# Shaping a minibinder against an 8-oxo-dGTP diphosphatase

A glutamate near the end of a helix is the landmark of this site on the 8-oxo-dGTP diphosphatase from Verrucomicrobiota. It lies beside a methionine, among loops rich in serine and acidic residues, and our 90-residue minibinder is modelled against this surface. All structures and binding effects here come from computation rather than measurement.

Target sequence: MSSSLPPVDVVCAVIRRGDLILLAKRPPGKRLAGMWEFPGGKVDPGETPDQALHREIMEELGCELTILQAGPAALHEYEWGSIRLFPFLCELKSESSEPCPHEHSELIWVFQKKLSRPDMAPADEPVIRWVATLA

Starting binder: GLYFREEEIMKNMNPQQKKRFKLRLKYLKEQVKKYRKLRKSMSPEKKERMKKRIRKQFRILRKFVKKHSPGADPFMNEPEKQLEEALEDQ

This is the structural model for those sequences.
Amino acid sequence: MSSSLPPVDVVCAVIRRGDLILLAKRPPGKRLAGMWEFPGGKVDPGETPDQALHREIMEELGCELTILQAGPAALHEYEWGSIRLFPFLCELKSESSEPCPHEHSELIWVFQKKLSRPDMAPADEPVIRWVATLA
Amino acid sequence: GLYFREEEIMKNMNPQQKKRFKLRLKYLKEQVKKYRKLRKSMSPEKKERMKKRIRKQFRILRKFVKKHSPGADPFMNEPEKQLEEALEDQ
Repeated sequence: MSSSLPPVDVVCAVIRRGDLILLAKRPPGKRLAGMWEFPGGKVDPGETPDQALHREIMEELGCELTILQAGPAALHEYEWGSIRLFPFLCELKSESSEPCPHEHSELIWVFQKKLSRPDMAPADEPVIRWVATLA
Repeated sequence: GLYFREEEIMKNMNPQQKKRFKLRLKYLKEQVKKYRKLRKSMSPEKKERMKKRIRKQFRILRKFVKKHSPGADPFMNEPEKQLEEALEDQ
């Protein structure tokens, strides 16, 4: 029974501005409510991961990104199912609107060197380690 | 498609507010156009998921206009009716 479900593909944006990375707080009423994450979402059927990233970030934050680099995908197993997380290093386009939390309860900018936090969503831990390797 | 009197709506917005309005409106129009192009090939579940997203983006846009151009309601003439007509499954 348990071996028949493939992981759900999920993308996330590591949005960097100078030395700061944007984190978003998961809203009430969702799994892992109140934890911080890199913003993103599920890849729809027929989308590529980069298409899903642009869509999710526009819908959730109202901003436009330049993707600088794809990071390594990572599997994570939650009690309710597995995800395959595709992270992307991004920056805001020069003419983009500022991120606005239409979906999340809060946004914060944290120093890249201070991303290791006890309140981060578990699936994001490999992304934090990847970001630590970036200049 | 969706039609708003954009100049009247933006009349009292500052440049940053105009940029947010234009970007969100452009995105909304693109999503409605995409829905209308693909609706015959989508499953009922996919159609409903896409419509739900479009309605949410429309509500975000309306809240933005109400906050930053409060006298502009008449220039978004029958906005819910316009949206639902654009999303009809015909």

That glutamate is the target's E59. From binder helix 2, Y27 hydrogen-bonds to it and leans on target M58, while K19, R20, L23 and R24 meet neighbouring parts of the site. From helix 3, R53 and K56 form salt bridges with target D44 and E103, Q57 rests against E59, and I60 against H102.

Each candidate is compared with the parent sequence, meaning the best design up to that point. All changes are in the binder.

## 1. R36→Q

The R36→Q variant's engagement with the target likely remains about steady. Neither side chain at this helix 2 position makes lasting contact with the target, so the charge seems dispensable here. The parent sequence stays.

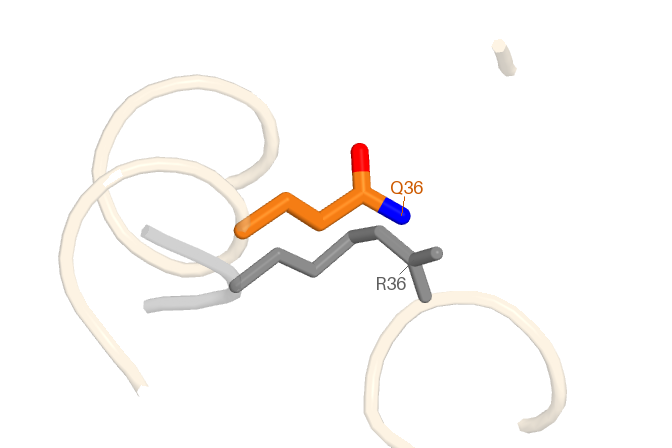
R36→Q, with the old side chain gray and the new one orange; target residues, blue in these close-ups, are too distant to appear here. Only one of the repeated predictions is pictured each time, with dashes for its possible hydrogen bonds; the text goes by what most predictions agree on, which may be fewer bonds.

## 2. P74→Y

Relative to the parent sequence, P74→Y makes the predicted interaction much weaker, and the binder can no longer be placed reliably. P74 sits in a loop with no persistent target contact, so contacts do not explain this. Proline's restricted backbone may help organize the fold, and it is retained.

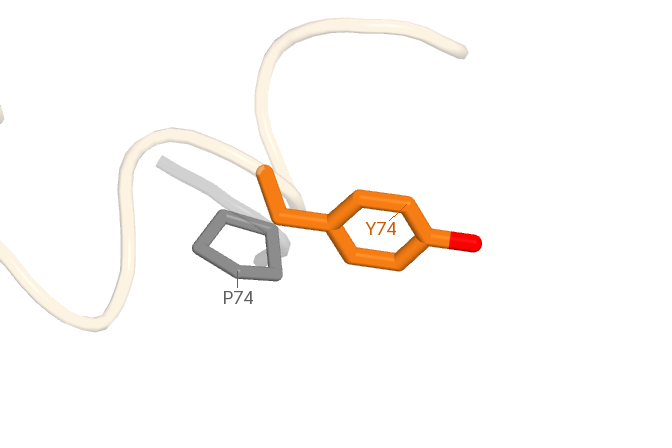
P74→Y, with no target residue near enough to draw.

## 3. R20→K + K56→P + I60→V

Together, R20→K + K56→P + I60→V are predicted to destabilize the complex severely, leaving no dependable binding mode. In the parent sequence, R20 lies against target S97, K56 pairs with E103, and I60 touches H102. Proline would both remove a salt bridge and disturb helix 3, which makes it a natural suspect, but the three effects cannot be separated. None is kept.

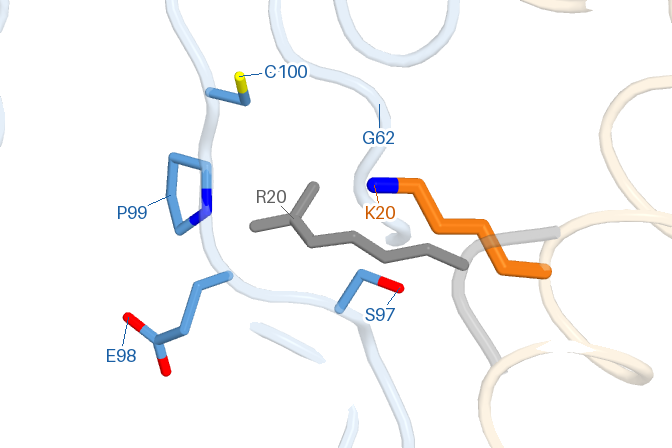
R20→K beside target G62, S97, E98, P99 and C100.

## 4. R49→Y

If R49→Y goes ahead, the parent sequence is expected to remain the better binder. R49, on helix 3, only grazes target D44 and P45, and tyrosine just brushes D44. Binder R53 gains a salt bridge to E59 and R24 settles against H102, yet the candidate is passed over. A positive charge may suit this acidic edge even without close contact.

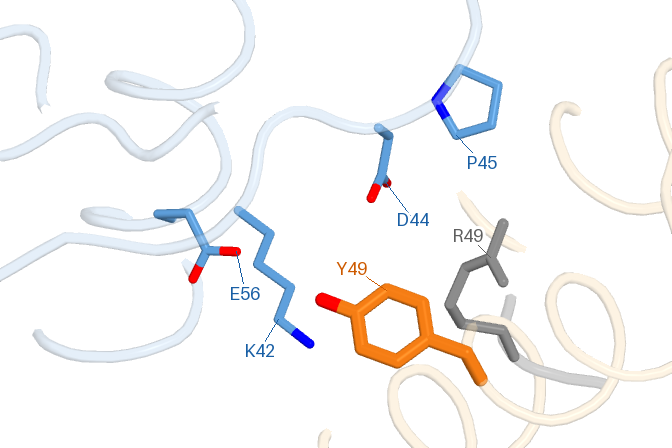
R49→Y near target K42, D44, P45 and E56.

## 5. K18→R + L23→M + E48→A

Once K18→R + L23→M + E48→A is adopted, the binder is predicted to hold the target more tightly. Of the three positions, only 23 has steady target contact. Leucine there meets target M58 and E64, whereas the longer, more flexible methionine lies along C63, E64, S96 and S97.

Elsewhere, binder R24 gains a hydrogen bond to the E59 backbone and contact with H102, and R49 forms a salt bridge with D44. Methionine's reach is a plausible cause, but removing E48's negative charge could also help against an acidic target, so the credit belongs to the set. This becomes the parent sequence.

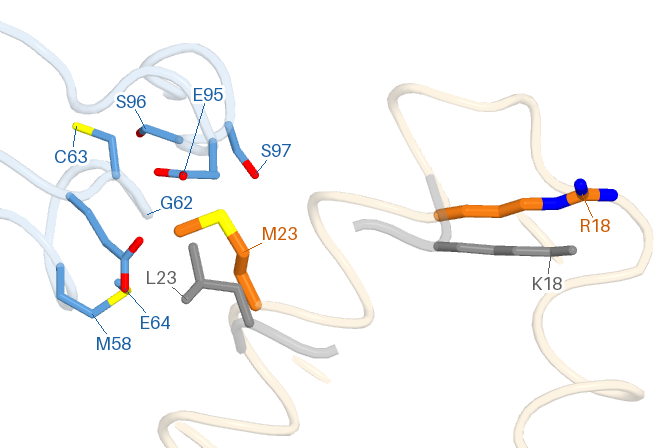
L23→M and K18→R, with target M58, G62, C63, E64 and E95 to S97.

## 6. P79→L

In silico, P79→L should lower affinity for the target. Neither residue at this helix 4 position has lasting target contact, but the interface shifts. Binder K19 and R24 lose hydrogen bonds to the backbones of target S96 and E59, R20 trades C100 for S97 and E98, and R53 comes against E59. The effect is presumably indirect, through the binder's shape, and P79 stays.

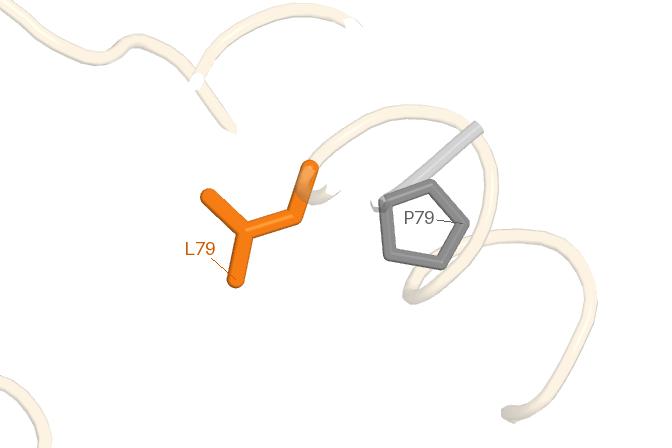
P79→L, too far from the target for any of its residues to be drawn.

## 7. R24→D + R53→N

The R24→D + R53→N variant's engagement likely fades sharply, and its position on the target becomes uncertain. R24 had hydrogen-bonded to target H102 and the E59 backbone, while R53 had paired with D44, despite lying against the like-charged R55. Losing both arginines and adding a carboxylate probably suits this acidic surface poorly, though each change's share is unknown. The pair is dropped.

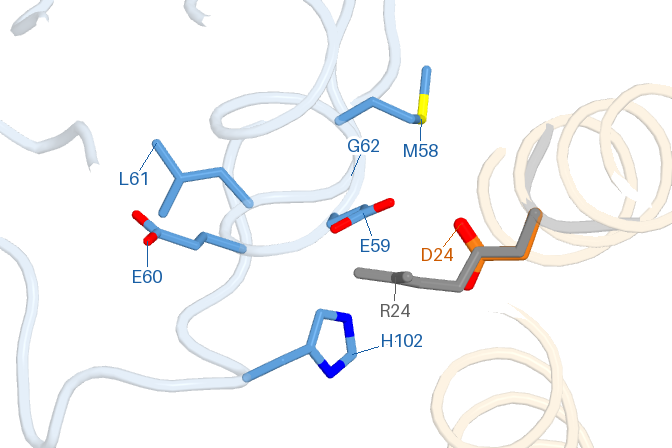
R24→D laid onto the parent sequence's pose, with target M58 to G62 and H102.

## 8. R49→H

Relative to the parent sequence, R49→H makes the modelled interaction far weaker. The salt bridge to target D44 shrinks to a glancing contact, and a new hydrogen bond from binder R24 to the M58 backbone does not compensate. Histidine is shorter than arginine and mostly neutral. Taken with the tyrosine result, this suggests that position 49 needs reach and positive charge, and R49 remains.

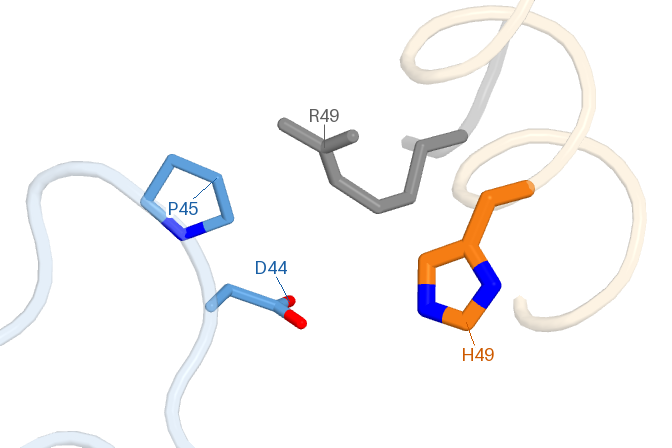
R49→H beside target D44 and P45.

## 9. Y27→R

Y27→R is predicted to destabilize the complex greatly, with no trustworthy placement of the binder. Tyrosine sets its ring against target M58 and E59 and hydrogen-bonds to the glutamate. Arginine could in principle pair with E59, but charge apparently cannot replace that broad, rigid surface. Y27 is kept.

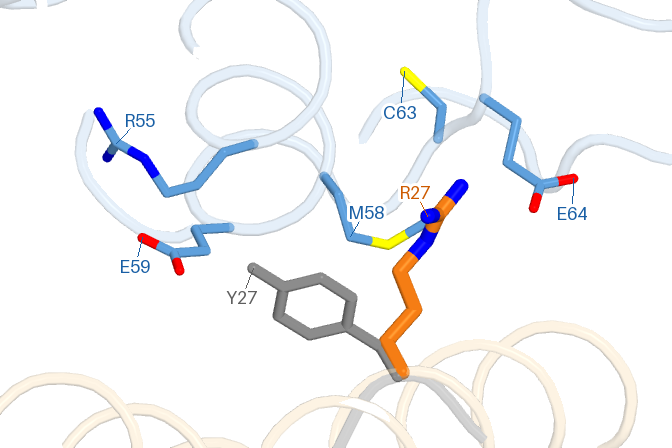
Y27→R superimposed on the parent sequence's pose, with target R55, M58, E59, C63 and E64.

## 10. R20→V + R24→N + R53→Y

If R20→V + R24→N + R53→Y goes ahead, the parent sequence is expected to be by far the better binder. No convincing complex emerges. The three arginines had reached target C100, E59 and H102, and D44 and R55, respectively. Losing so much positive charge and hydrogen-bonding reach could explain the result, without implicating any one position. The set is discarded.

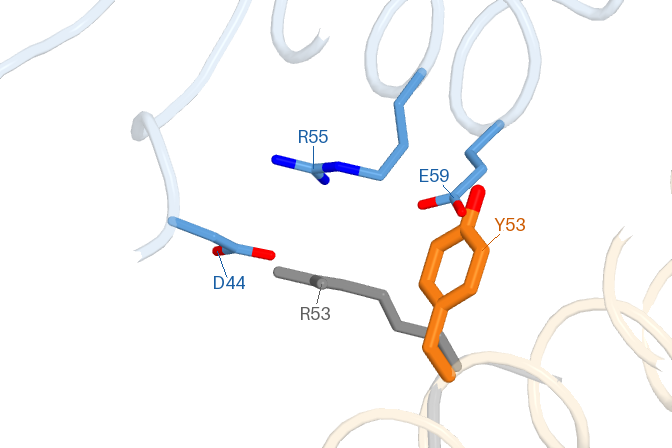
R53→Y overlaid on the parent sequence's pose, with target D44, R55 and E59.

## 11. R24→M

With R24→M in place, the binder is predicted to hold the target more loosely. Arginine's hydrogen bonds to target H102 and the E59 backbone vanish, and methionine only skims H102. Binder M23 also loses C63, although R20 gains a bond to the E98 backbone and K56 draws against E103. Methionine keeps much of the length, so the charged, hydrogen-bonding tip seems to be what matters. R24 stays.

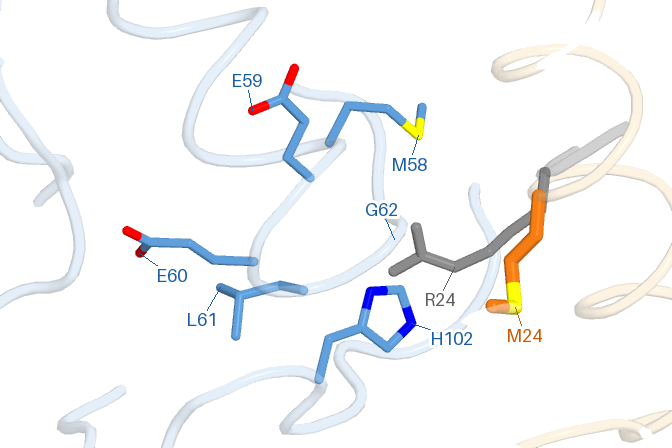
R24→M among target M58 to G62 and H102.

## 12. R20→Q

In silico, R20→Q should raise affinity for the target. Arginine here merely rests against target C100. Glutamine nestles among G62, C100 and H102, and hydrogen-bonds to S97, H102 and the backbones of G62 and E98. Its compact amide can both donate and accept hydrogen bonds, which probably fits this gap between loops better than a bulky cation.

Binder R24 adds a bond to the M58 backbone, R53 meets E59, and R49 touches P45 while giving up its D44 salt bridge. This candidate becomes the parent sequence.

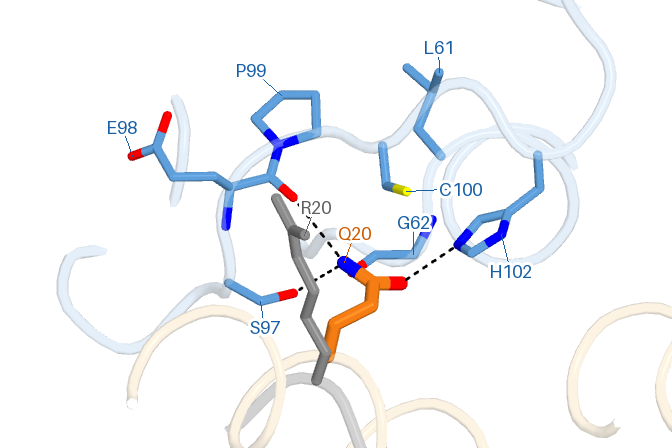
R20→Q among target L61, G62, S97 to C100 and H102.

## 13. K19→E + Q20→P + K56→P

The K19→E + Q20→P + K56→P variant's engagement likely falls away steeply, with no clear docking position. K19 had hydrogen-bonded to the backbones of target E95 and S96, Q20 had linked the loops, and K56 had paired with E103. The replacements put an acid near E95 and a proline in each interface helix. Any of these could be responsible, and none is carried forward.

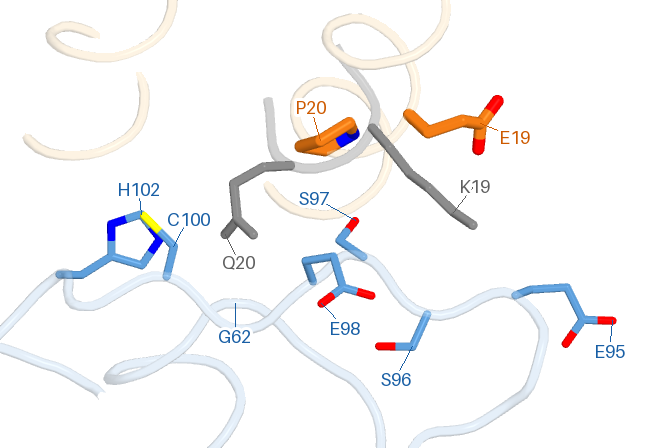
Q20→P and K19→E, with target G62, E95 to E98, C100 and H102.

## 14. Y27→E

Relative to the parent sequence, Y27→E makes the predicted interaction much weaker, and the binding geometry is unresolved. Glutamate removes the ring that covers target M58 and would bring a like charge toward E59. Since arginine also fares badly here, the missing tyrosine is probably the common cause. The parent sequence stands.

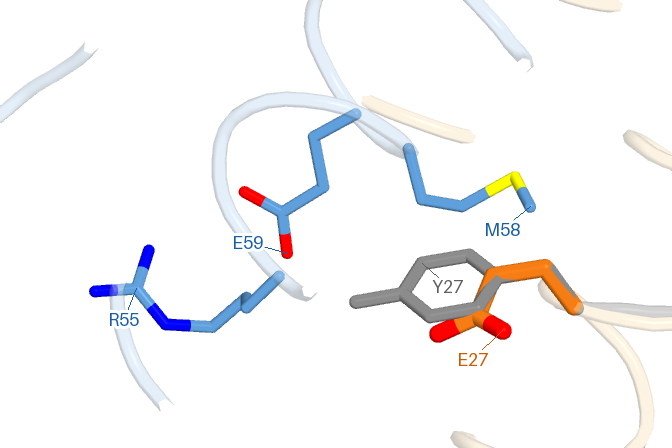
Y27→E placed on the parent sequence's pose, with target R55, M58 and E59.

## 15. R24→E + Y27→F

R24→E + Y27→F is predicted to destabilize the complex severely, leaving no credible arrangement. Glutamate cannot donate R24's hydrogen bonds to the backbones of target M58 and E59, and phenylalanine lacks the hydroxyl that Y27 offers E59. With the charge reversal alongside it, we cannot tell whether the ring alone would suffice. Both changes are set aside.

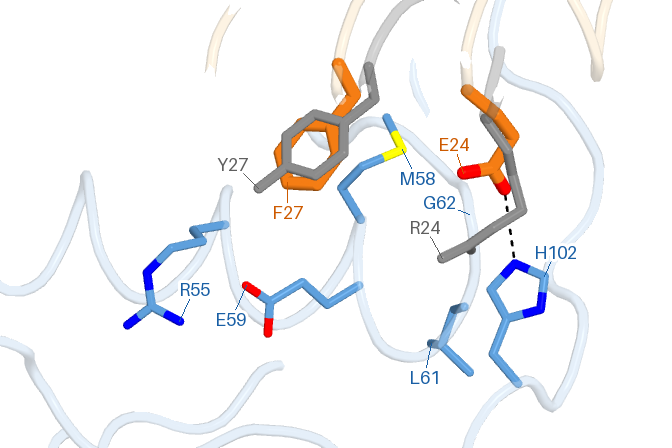
R24→E and Y27→F, with target R55, M58, E59, L61, G62 and H102.

## 16. N14→T + F64→M

If N14→T + F64→M goes ahead, the parent sequence is expected to be outperformed as a binder. Loop position 14 has no steady target contact either way. On binder helix 3, F64 had touched target C100 and H102, and methionine gives up those contacts.

Binder R24 now meets G62 and bonds to the C100 backbone, losing its bond to M58. Q20 lets go of H102, and R49 lies against D44. Removing the ring may give R24 room to settle, but neither change is tested alone. Both enter the parent sequence.

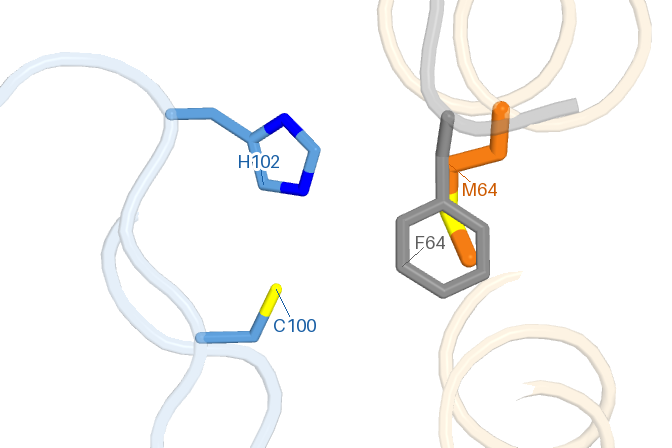
F64→M beside target C100 and H102.

## 17. R24→E + Y27→P + R53→E

With R24→E + Y27→P + R53→E in place, the binder is predicted to bind far more loosely, and no reliable complex forms in the model. R24 had bridged the backbones of target E59 and C100, Y27 had covered M58 and E59, and R53 had paired with D44. Two charge reversals facing an acidic site and a proline within helix 2 are all plausible causes. The parent sequence is retained.

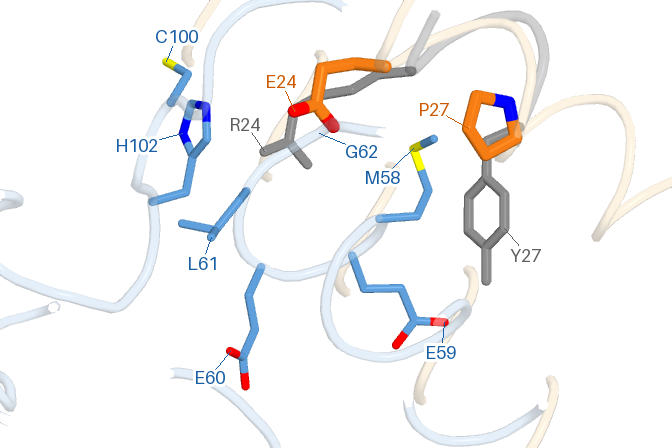
R24→E and Y27→P laid onto the parent sequence's pose, with target M58 to G62, C100 and H102.

## What this target wants from a binder

The best design is candidate 16, carrying N14→T + K18→R + R20→Q + L23→M + E48→A + F64→M. It is predicted to bind far better than the starting design, with a confidently modelled interface.

Final binder: GLYFREEEIMKNMTPQQRKQFKMRLKYLKEQVKKYRKLRKSMSPEKKARMKKRIRKQFRILRKMVKKHSPGADPFMNEPEKQLEEALEDQ

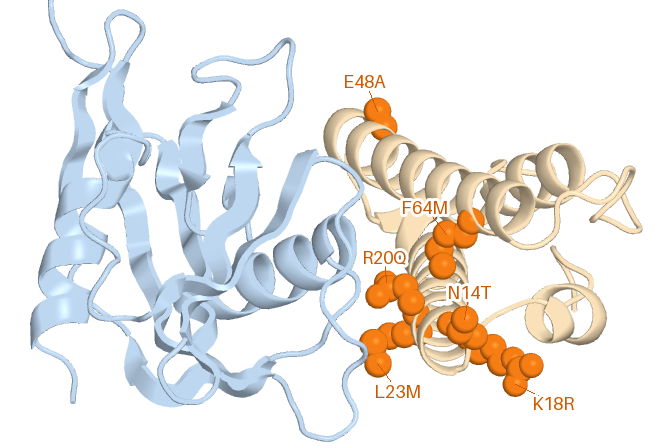
The whole final complex, with the target pale blue, the binder pale orange and the side chains that differ from the start as orange spheres.

On binder helix 2, the predictions favor tyrosine at 27, covering target M58 and hydrogen-bonding to E59, and arginine at 24, reaching the E59 and C100 backbones. At 20 they prefer glutamine's neutral amide, which links G62, S97 and E98. K19 bonds to the E95 and S96 backbones, and flexible M23 spans M58, E64, S96 and S97, though neither is tested alone.

On helix 3, they favor long, positive side chains, with R49 and R53 facing target D44 and K56 facing E103. Only R49 has support from single changes. Q57 and I60 complete the surface against E59 and H102.

The predictions argue against replacing Y27 with a charged residue or stripping R24 or R49 of charge. Less directly, they disfavor acids facing this site and prolines in the interface helices. They also favor keeping the binder's P74 and P79, which appear to matter despite having no steady contact with the target.